# An antibody Fv against a Burkholderia pseudomallei SnoaL-like protein

The starting design was an antibody Fv set against helix, strand and loop residues of a SnoaL-like domain-containing protein from Burkholderia pseudomallei. All structures and binding outcomes here were computed, not measured.

Target sequence: MSNNMQTVRESYEAFHRRDLPGVLAALAPDVRWTHPDGMSPYGLGGTKHGHDEVIAFIRHVPTHIAEMRLAPDEFIESGERIVVLGTRRVTAVNGRSATLKFVHVWRFENGRAVTFEDHFDTAEMIRLITA

Starting design: VH: EVQLVESGGGLIQPGGSLRLSCVVSGFPVEIFLMSWIRQAPGKGLEWVSVIDQAGITLYADSVKGRFTISRDSSQNTLYLQMNSLRAEDTAVYYCARRHGYYDAWGQGTLVTVSS VL: DIQMTQSPSPLSASVGDRVTITCQASQDVEDALNWYQQKPGKAPKLLIHDADSLQAGVPSRFSGSGSGTDFTFTISSLQPEDIATYYCQQGFSLPATFGGGTKVEIK

Computed backbone of the complex, before any changes:
Amino acid sequence: MSNNMQTVRESYEAFHRRDLPGVLAALAPDVRWTHPDGMSPYGLGGTKHGHDEVIAFIRHVPTHIAEMRLAPDEFIESGERIVVLGTRRVTAVNGRSATLKFVHVWRFENGRAVTFEDHFDTAEMIRLITA
Amino acid sequence: EVQLVESGGGLIQPGGSLRLSCVVSGFPVEIFLMSWIRQAPGKGLEWVSVIDQAGITLYADSVKGRFTISRDSSQNTLYLQMNSLRAEDTAVYYCARRHGYYDAWGQGTLVTVSS
Amino acid sequence: DIQMTQSPSPLSASVGDRVTITCQASQDVEDALNWYQQKPGKAPKLLIHDADSLQAGVPSRFSGSGSGTDFTFTISSLQPEDIATYYCQQGFSLPATFGGGTKVEIK
């Protein structure tokens, strides 16, 4: 297992533990951390720059999503990139839940992610959080 | 080590008020979903309320409008304010951490509502 | 709310017996079904999460299976210390809901 792959796996474990410092440890200080623009009306879209903006994004998530449990399934490494395919159980603050697919695209430089992208069906997510 | 310790239970008359506390150690109280779950004598488990990391709350229909869940991060403590108590609120009240499932529970505190 | 129906209740068995408890959800909860053990005067203790995942420190004689709406909890060889009430609980949506419990006794 490469050092970058170990970092990605440890980041998901930190997320599971709600270990924010552990999640940030995978991210370069100048990381570009991106979610689909379609989520922007909910404060959950666009590109965040650096740790402070990532923290602000993470702290905003619970205003719409009470609980999220990631189930990474497949890890594909190619050069500096790691692509993770999986599902996540998302429970909205109204108590409704669904299992939704995700794709995460990580790109590394010097042992830390310089970009992170979360790709998913925004129509499904928006229907869940606005019902 | 994760530990949850409830207190504040007791005997109260119908219509009274009581506040339960749950002192948390081993993790910051604000980073997980925190719940109150109760168990009437000789009965099963019933979910009462939850508070999430943003302070968004949900309540069981049977307690909505009468009970308020809250927390104080500086004291690492979860609270349940119970107003307008009824005989059917008699139960042991557990504080529990939700981490996809309830992986940590307190010992419980007994609330008895009786004339 | 998702209704959880648990059977049997109660259950009597001998030491060494295979014990089986079932839990049925009123709607699809995927694998988000958890099992708890509760001894008299004690808080519930998580044994199995997400249908079949054994919690750390829990003896291997405990197991779970199922998905969707039908779930099974098994004690492969009942021990005296397993006398308790067992609860299933769906963790799919809020509110969390519990089965009515199965009290396991030695006959």

Numbering runs sequentially along each chain. The heavy chain lay against target His16, Arg18, Pro62, Thr63, Ala66, Glu67 and Val93. The light chain paired acidic residues with target Arg69 and Arg89, and its third loop followed the target from Thr91 to Ser97.

## The heavy-chain loops

The first variant combined heavy-chain p.Ala54Phe and p.His99Arg. Ala54 had rested on target Pro62 and Thr63, while His99 had touched target His16 and hydrogen-bonded to its backbone. The variant ranked far lower and had no reliable pose. Crowding or charge repulsion was plausible, but neither swap was isolated.

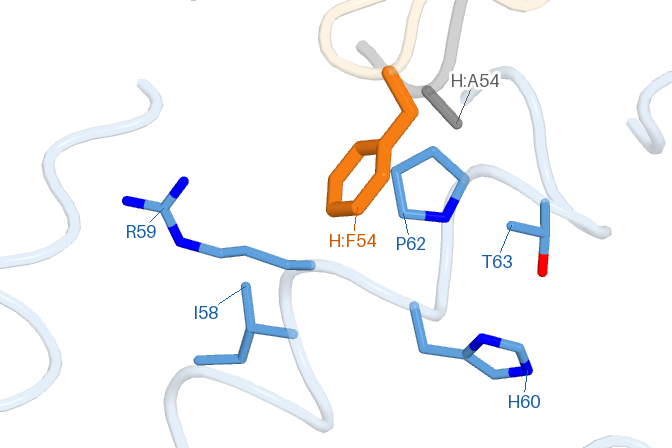
Heavy-chain p.Ala54Phe near target Pro62 and Thr63, with the old side chain gray, the new one orange and target residues blue. Throughout, dashed lines are the polar contacts of just the one model drawn; a bond that most other predictions lack is treated as absent in the text.

Heavy-chain p.Phe32Tyr added a hydroxyl to a ring lying against target Arg18. Predicted binding was essentially unchanged. Tyrosine kept the contact, suggesting that either ring served. The working design remained the starting one.

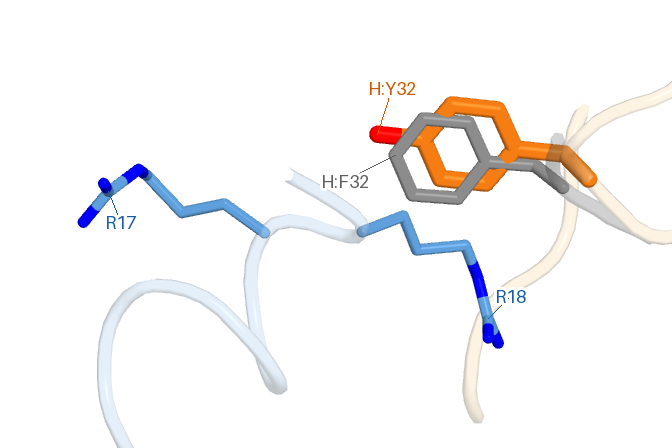
Heavy-chain p.Phe32Tyr beside target Arg17 and Arg18.

## The light-chain edge

Light-chain p.Ser93Leu replaced a serine that grazed target Gly95 and Ser97. This variant was predicted to bind far more weakly. No dependable pose emerged, perhaps because a branched hydrophobe fitted poorly beside polar backbone.

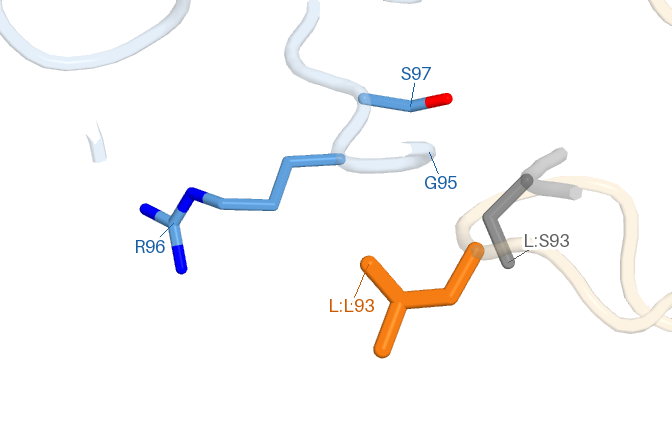
Light-chain p.Ser93Leu near target Gly95, Arg96 and Ser97.

Light-chain p.Val29Asp put a charge where valine had only brushed target Arg89. It ranked lower. Aspartate found no lasting target contact, and light-chain Glu30 and Asp31 lost their salt bridges to Arg89, despite some new contacts elsewhere. Valine may have supported the loop that positioned those acids.

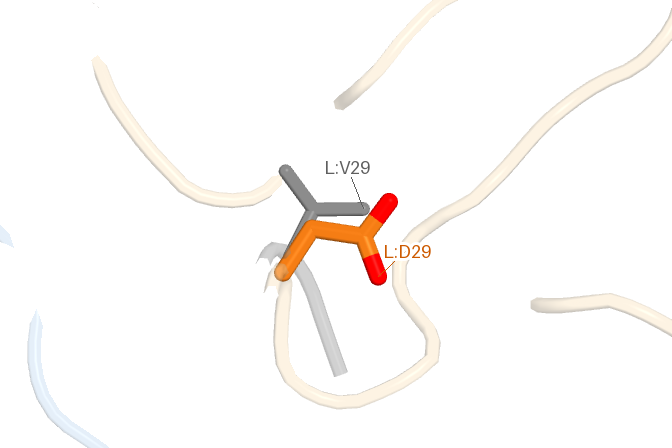
Light-chain p.Val29Asp, with no target residue close enough to draw.

## Around target Pro62 to Glu67

Heavy-chain p.Ala54Met came with p.Gly100Val. The alanine had met target Pro62 and Thr63, and the glycine backbone had hydrogen-bonded to target Glu67. Predicted binding was much weaker, and the pose was uncertain. Added bulk at either site could have obstructed a close approach.

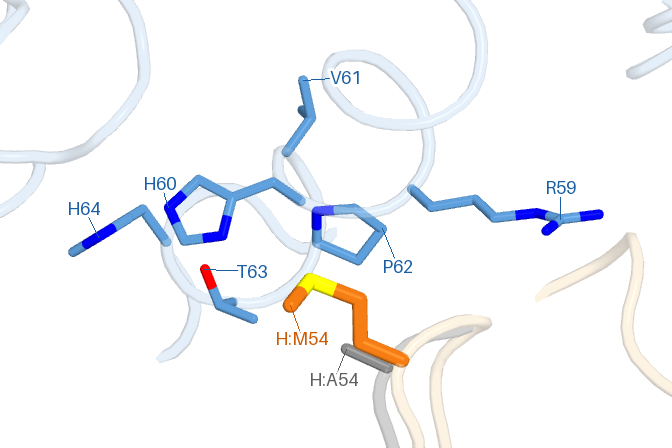
Heavy-chain p.Ala54Met laid onto the earlier design's pose, near target Pro62 and Thr63.

Heavy-chain p.Leu33Tyr changed the residue resting on target Ala66. The variant ranked far below the working design. It had no convincing placement, suggesting that a rigid ring could not fit leucine's space.

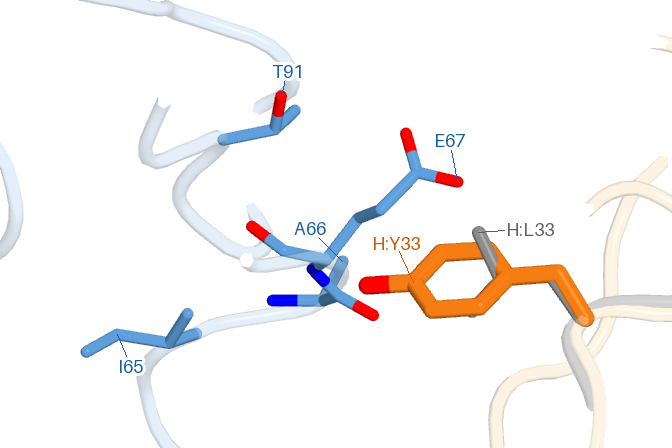
Heavy-chain p.Leu33Tyr laid onto the earlier design's pose, near target Ala66 and Glu67.

Heavy-chain p.Ala54Arg, made alone, altered the contact with target Pro62 and Thr63. Much weaker binding was predicted, without a trustworthy pose. The helix there probably left room for little more than a methyl group.

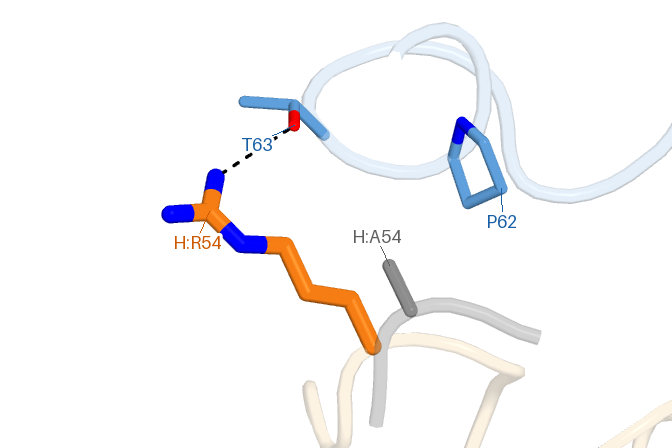
Heavy-chain p.Ala54Arg beside target Pro62 and Thr63.

## Across both chains

Heavy-chain p.Leu33Phe was paired with light-chain p.Glu30Leu. Leu33 had touched target Ala66; Glu30 had formed a salt bridge with target Arg89 and a hydrogen bond with Thr99. The pair ranked far lower and yielded no settled pose. The ring, the missing acid or both could have been responsible.

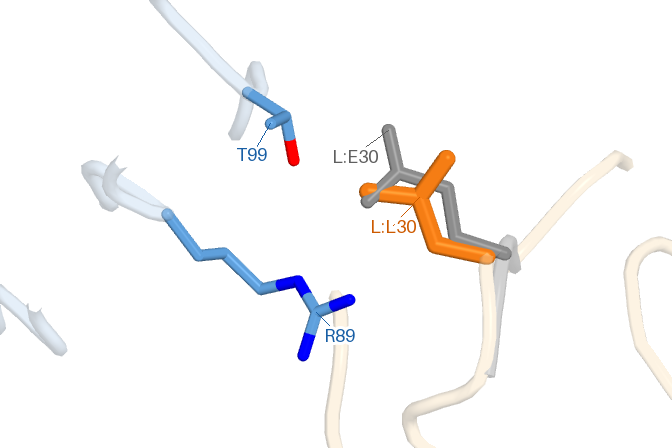
Light-chain p.Glu30Leu laid onto the earlier design's pose, near target Arg89 and Thr99.

Heavy-chain p.Ile31Thr and light-chain p.Leu94Phe came next. Ile31 had leaned on target Arg18, and Leu94 on target Thr91 and Gly95, with a backbone hydrogen bond to the latter. This variant was predicted to bind more tightly and became the working design. Phe94 kept leucine's contacts, while Thr31 only skimmed Arg18. Heavy-chain His99 shifted its packing from target His16 to Arg18, heavy-chain Leu58 reached target Asn94, and Leu33 reached Glu67. The ring may have covered its patch better, though the swaps were not separated.

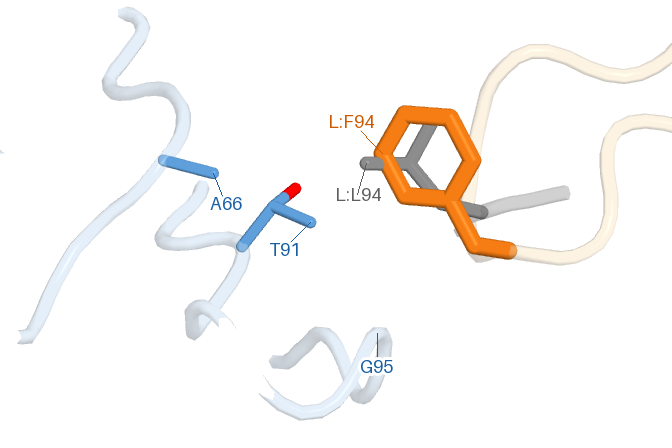
Light-chain p.Leu94Phe near target Ala66, Thr91 and Gly95.

Heavy-chain p.Leu58Phe and light-chain p.Phe92Trp enlarged two contact residues. Leu58 had touched target Asn94; Phe92 had lain on target Arg89 and Ser97, its backbone hydrogen-bonded to Ser97. The variant ranked lower. The new rings additionally reached target Gly95 and Ala98, respectively, but light-chain Glu30 lost its Arg89 salt bridge, which may have outweighed the extra packing.

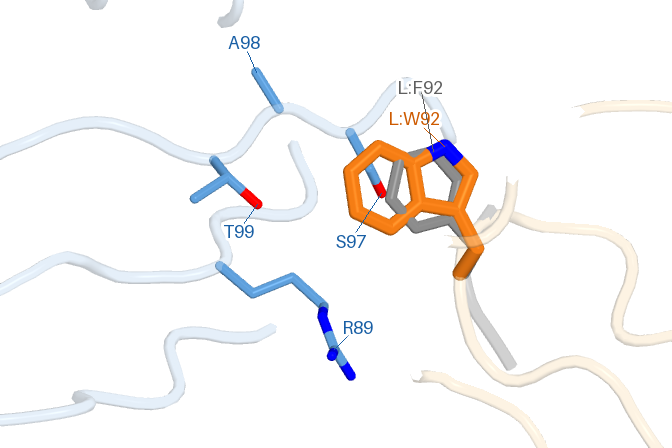
Light-chain p.Phe92Trp near target Arg89, Ser97, Ala98 and Thr99.

Heavy-chain p.Phe32Tyr returned alongside p.Leu33Ile, at residues touching target Arg18 and target Ala66 and Glu67, respectively. Predicted binding was far weaker. Both kept their partners, and only heavy-chain Leu58's contact with target Asn94 disappeared, which hardly explained the drop. Since Tyr32 had been neutral earlier, isoleucine's branching near the backbone was the likelier cause.

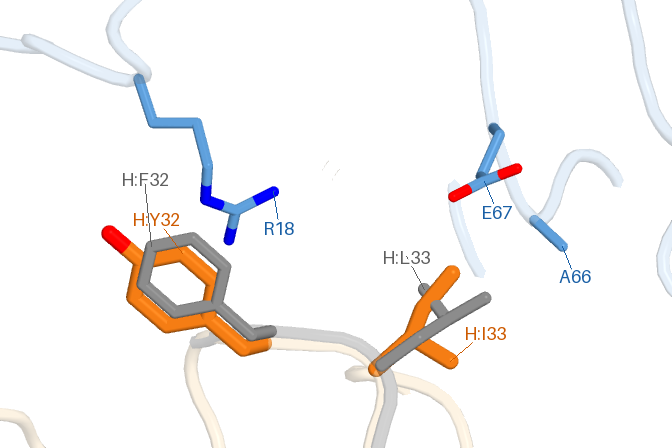
Heavy-chain p.Leu33Ile and p.Phe32Tyr near target Arg18, Ala66 and Glu67.

Heavy-chain p.His99Tyr accompanied light-chain p.Ser93Asp. His99 had hydrogen-bonded to target Arg18 and the His16 backbone, while Ser93 had lightly touched target Gly95 and Ser97. The variant ranked higher, and both swaps were carried forward. Tyr99 spread across target His16, Arg18, Glu67 and Arg69 and hydrogen-bonded to the Met68 backbone. Asp93 formed a salt bridge with target Arg96 and a hydrogen bond to the Ser97 backbone, polar bonds that a leucine side chain could not offer. Either swap might have supplied the gain.

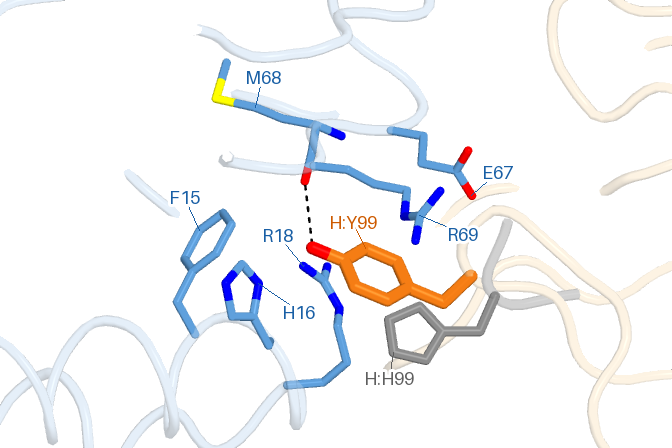
Heavy-chain p.His99Tyr among target His16, Arg18, Glu67, Met68 and Arg69.

Heavy-chain p.Leu33Tyr was repeated with light-chain p.Ala32Val. The leucine had contacted target Ala66, and the alanine had just reached target Arg89. The ranking fell sharply, and no credible pose remained. Tyr33 alone had behaved likewise, so little could be inferred about valine.

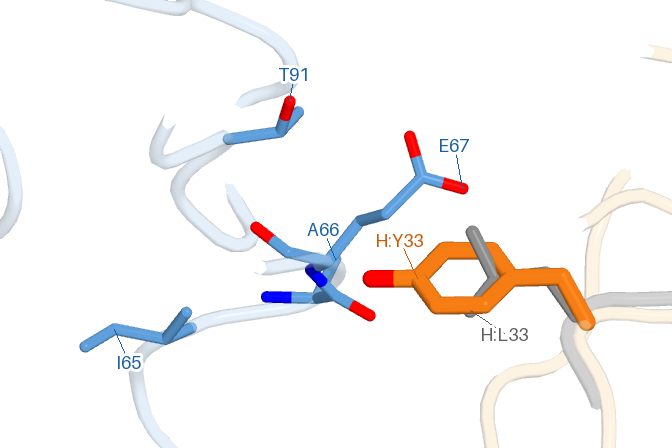
Heavy-chain p.Leu33Tyr laid onto the earlier design's pose, near target Ile65, Ala66 and Glu67.

## The second heavy-chain and third light-chain loops

Heavy-chain p.Asp52Asn neutralized a side chain lying against target Pro62 and Ala66. Tighter binding was predicted, making this the working design. Asparagine hydrogen-bonded to the backbone of both residues, probably because its amide could donate hydrogen bonds where a carboxylate could not. Heavy-chain Tyr99 meanwhile lost contact with target Glu67 and Met68.

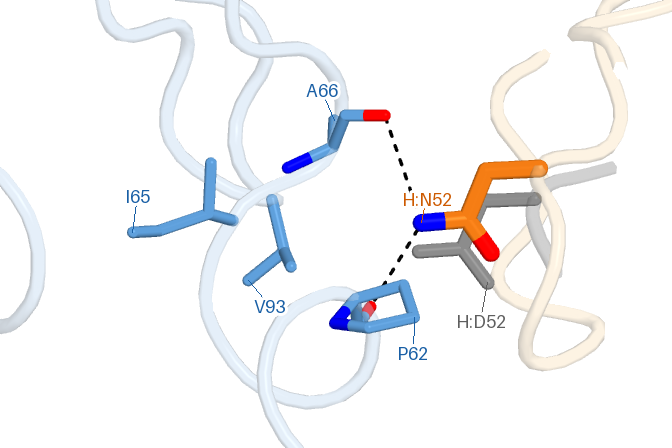
Heavy-chain p.Asp52Asn near target Pro62, Ile65, Ala66 and Val93.

Heavy-chain p.Ala54Pro was combined with light-chain p.Phe92Asp. Ala54 had sat on target Pro62 and Thr63, and Phe92 on target Arg89 and Ser97. The variant ranked far lower. Proline kept alanine's contacts, but Asp92 retained only the backbone hydrogen bond to Ser97, and heavy-chain Asn52 lost its bond to target Ala66. Missing ring contacts or a distorted loop could have explained this.

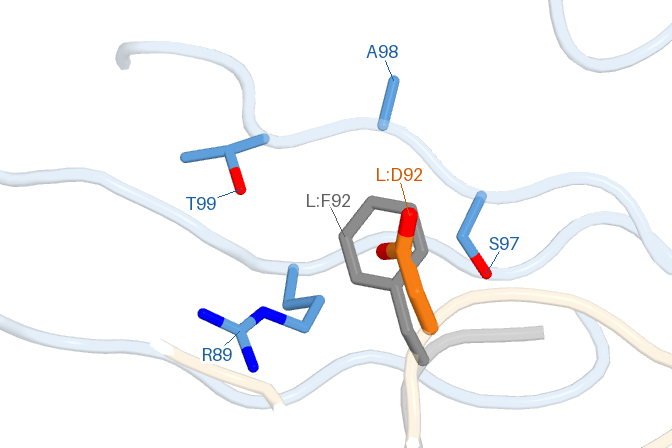
Light-chain p.Phe92Asp near target Arg89, Ser97 and Thr99.

Heavy-chain p.Ile56Tyr and light-chain p.Phe92Leu replaced residues touching target Val93 and target Arg89 and Ser97, respectively. The pair was predicted to bind more weakly. Both held their contacts and Tyr56 added target Thr63, but heavy-chain Asn52 again lost its Ala66 hydrogen bond. That loss, or leucine's poorer cover of Arg89, may have mattered.

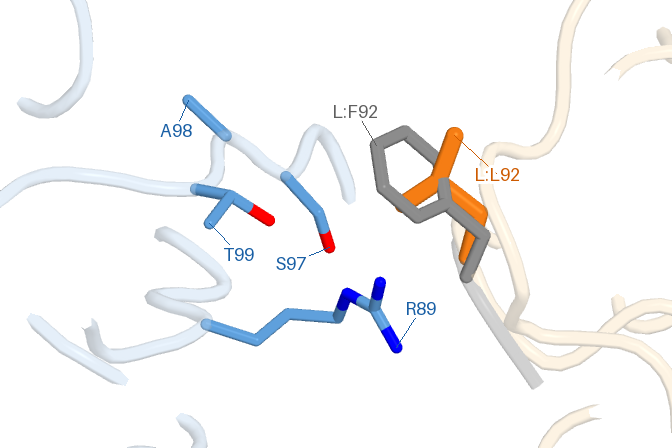
Light-chain p.Phe92Leu near target Arg89, Ser97 and Ala98.

## The whole interface

The best design carried heavy-chain p.Ile31Thr, p.Asp52Asn and p.His99Tyr with light-chain p.Ser93Asp and p.Leu94Phe. It ranked far above the start, with a confidently modelled interface, although Asp93 now touched target Arg96 without the salt bridge.

Final design: VH: EVQLVESGGGLIQPGGSLRLSCVVSGFPVETFLMSWIRQAPGKGLEWVSVINQAGITLYADSVKGRFTISRDSSQNTLYLQMNSLRAEDTAVYYCARRYGYYDAWGQGTLVTVSS VL: DIQMTQSPSPLSASVGDRVTITCQASQDVEDALNWYQQKPGKAPKLLIHDADSLQAGVPSRFSGSGSGTDFTFTISSLQPEDIATYYCQQGFDFPATFGGGTKVEIK

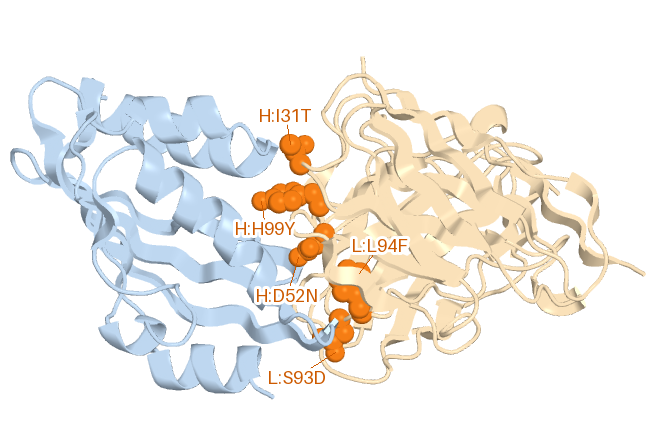
The final complex, with the target pale blue, the binder pale orange and side chains differing from the start as orange spheres.

In the heavy chain, the predictions favored alanine at 54 against target Pro62 and Thr63, leucine at 33 near Ala66 and Glu67, and an amide at 52 facing the target backbone. Tyrosine at 99 suited target His16, Arg18 and Arg69, though it was only tried in a pair. Heavy-chain Arg98 and Gly100 held target Glu67.

In the light chain, they favored keeping acids at 30, 31 and 50 opposite target Arg89 and Arg69. Phenylalanines at 92 and 94 flanking aspartate at 93 suited the target stretch from Arg89 to Ser97, also on evidence from paired swaps.

The predictions argued against bulk at heavy-chain 54, rings or probably isoleucine at heavy-chain 33, leucine at light-chain 93, and aspartate at light-chain 29. Extra packing did not rescue variants that lost a salt bridge to target Arg89.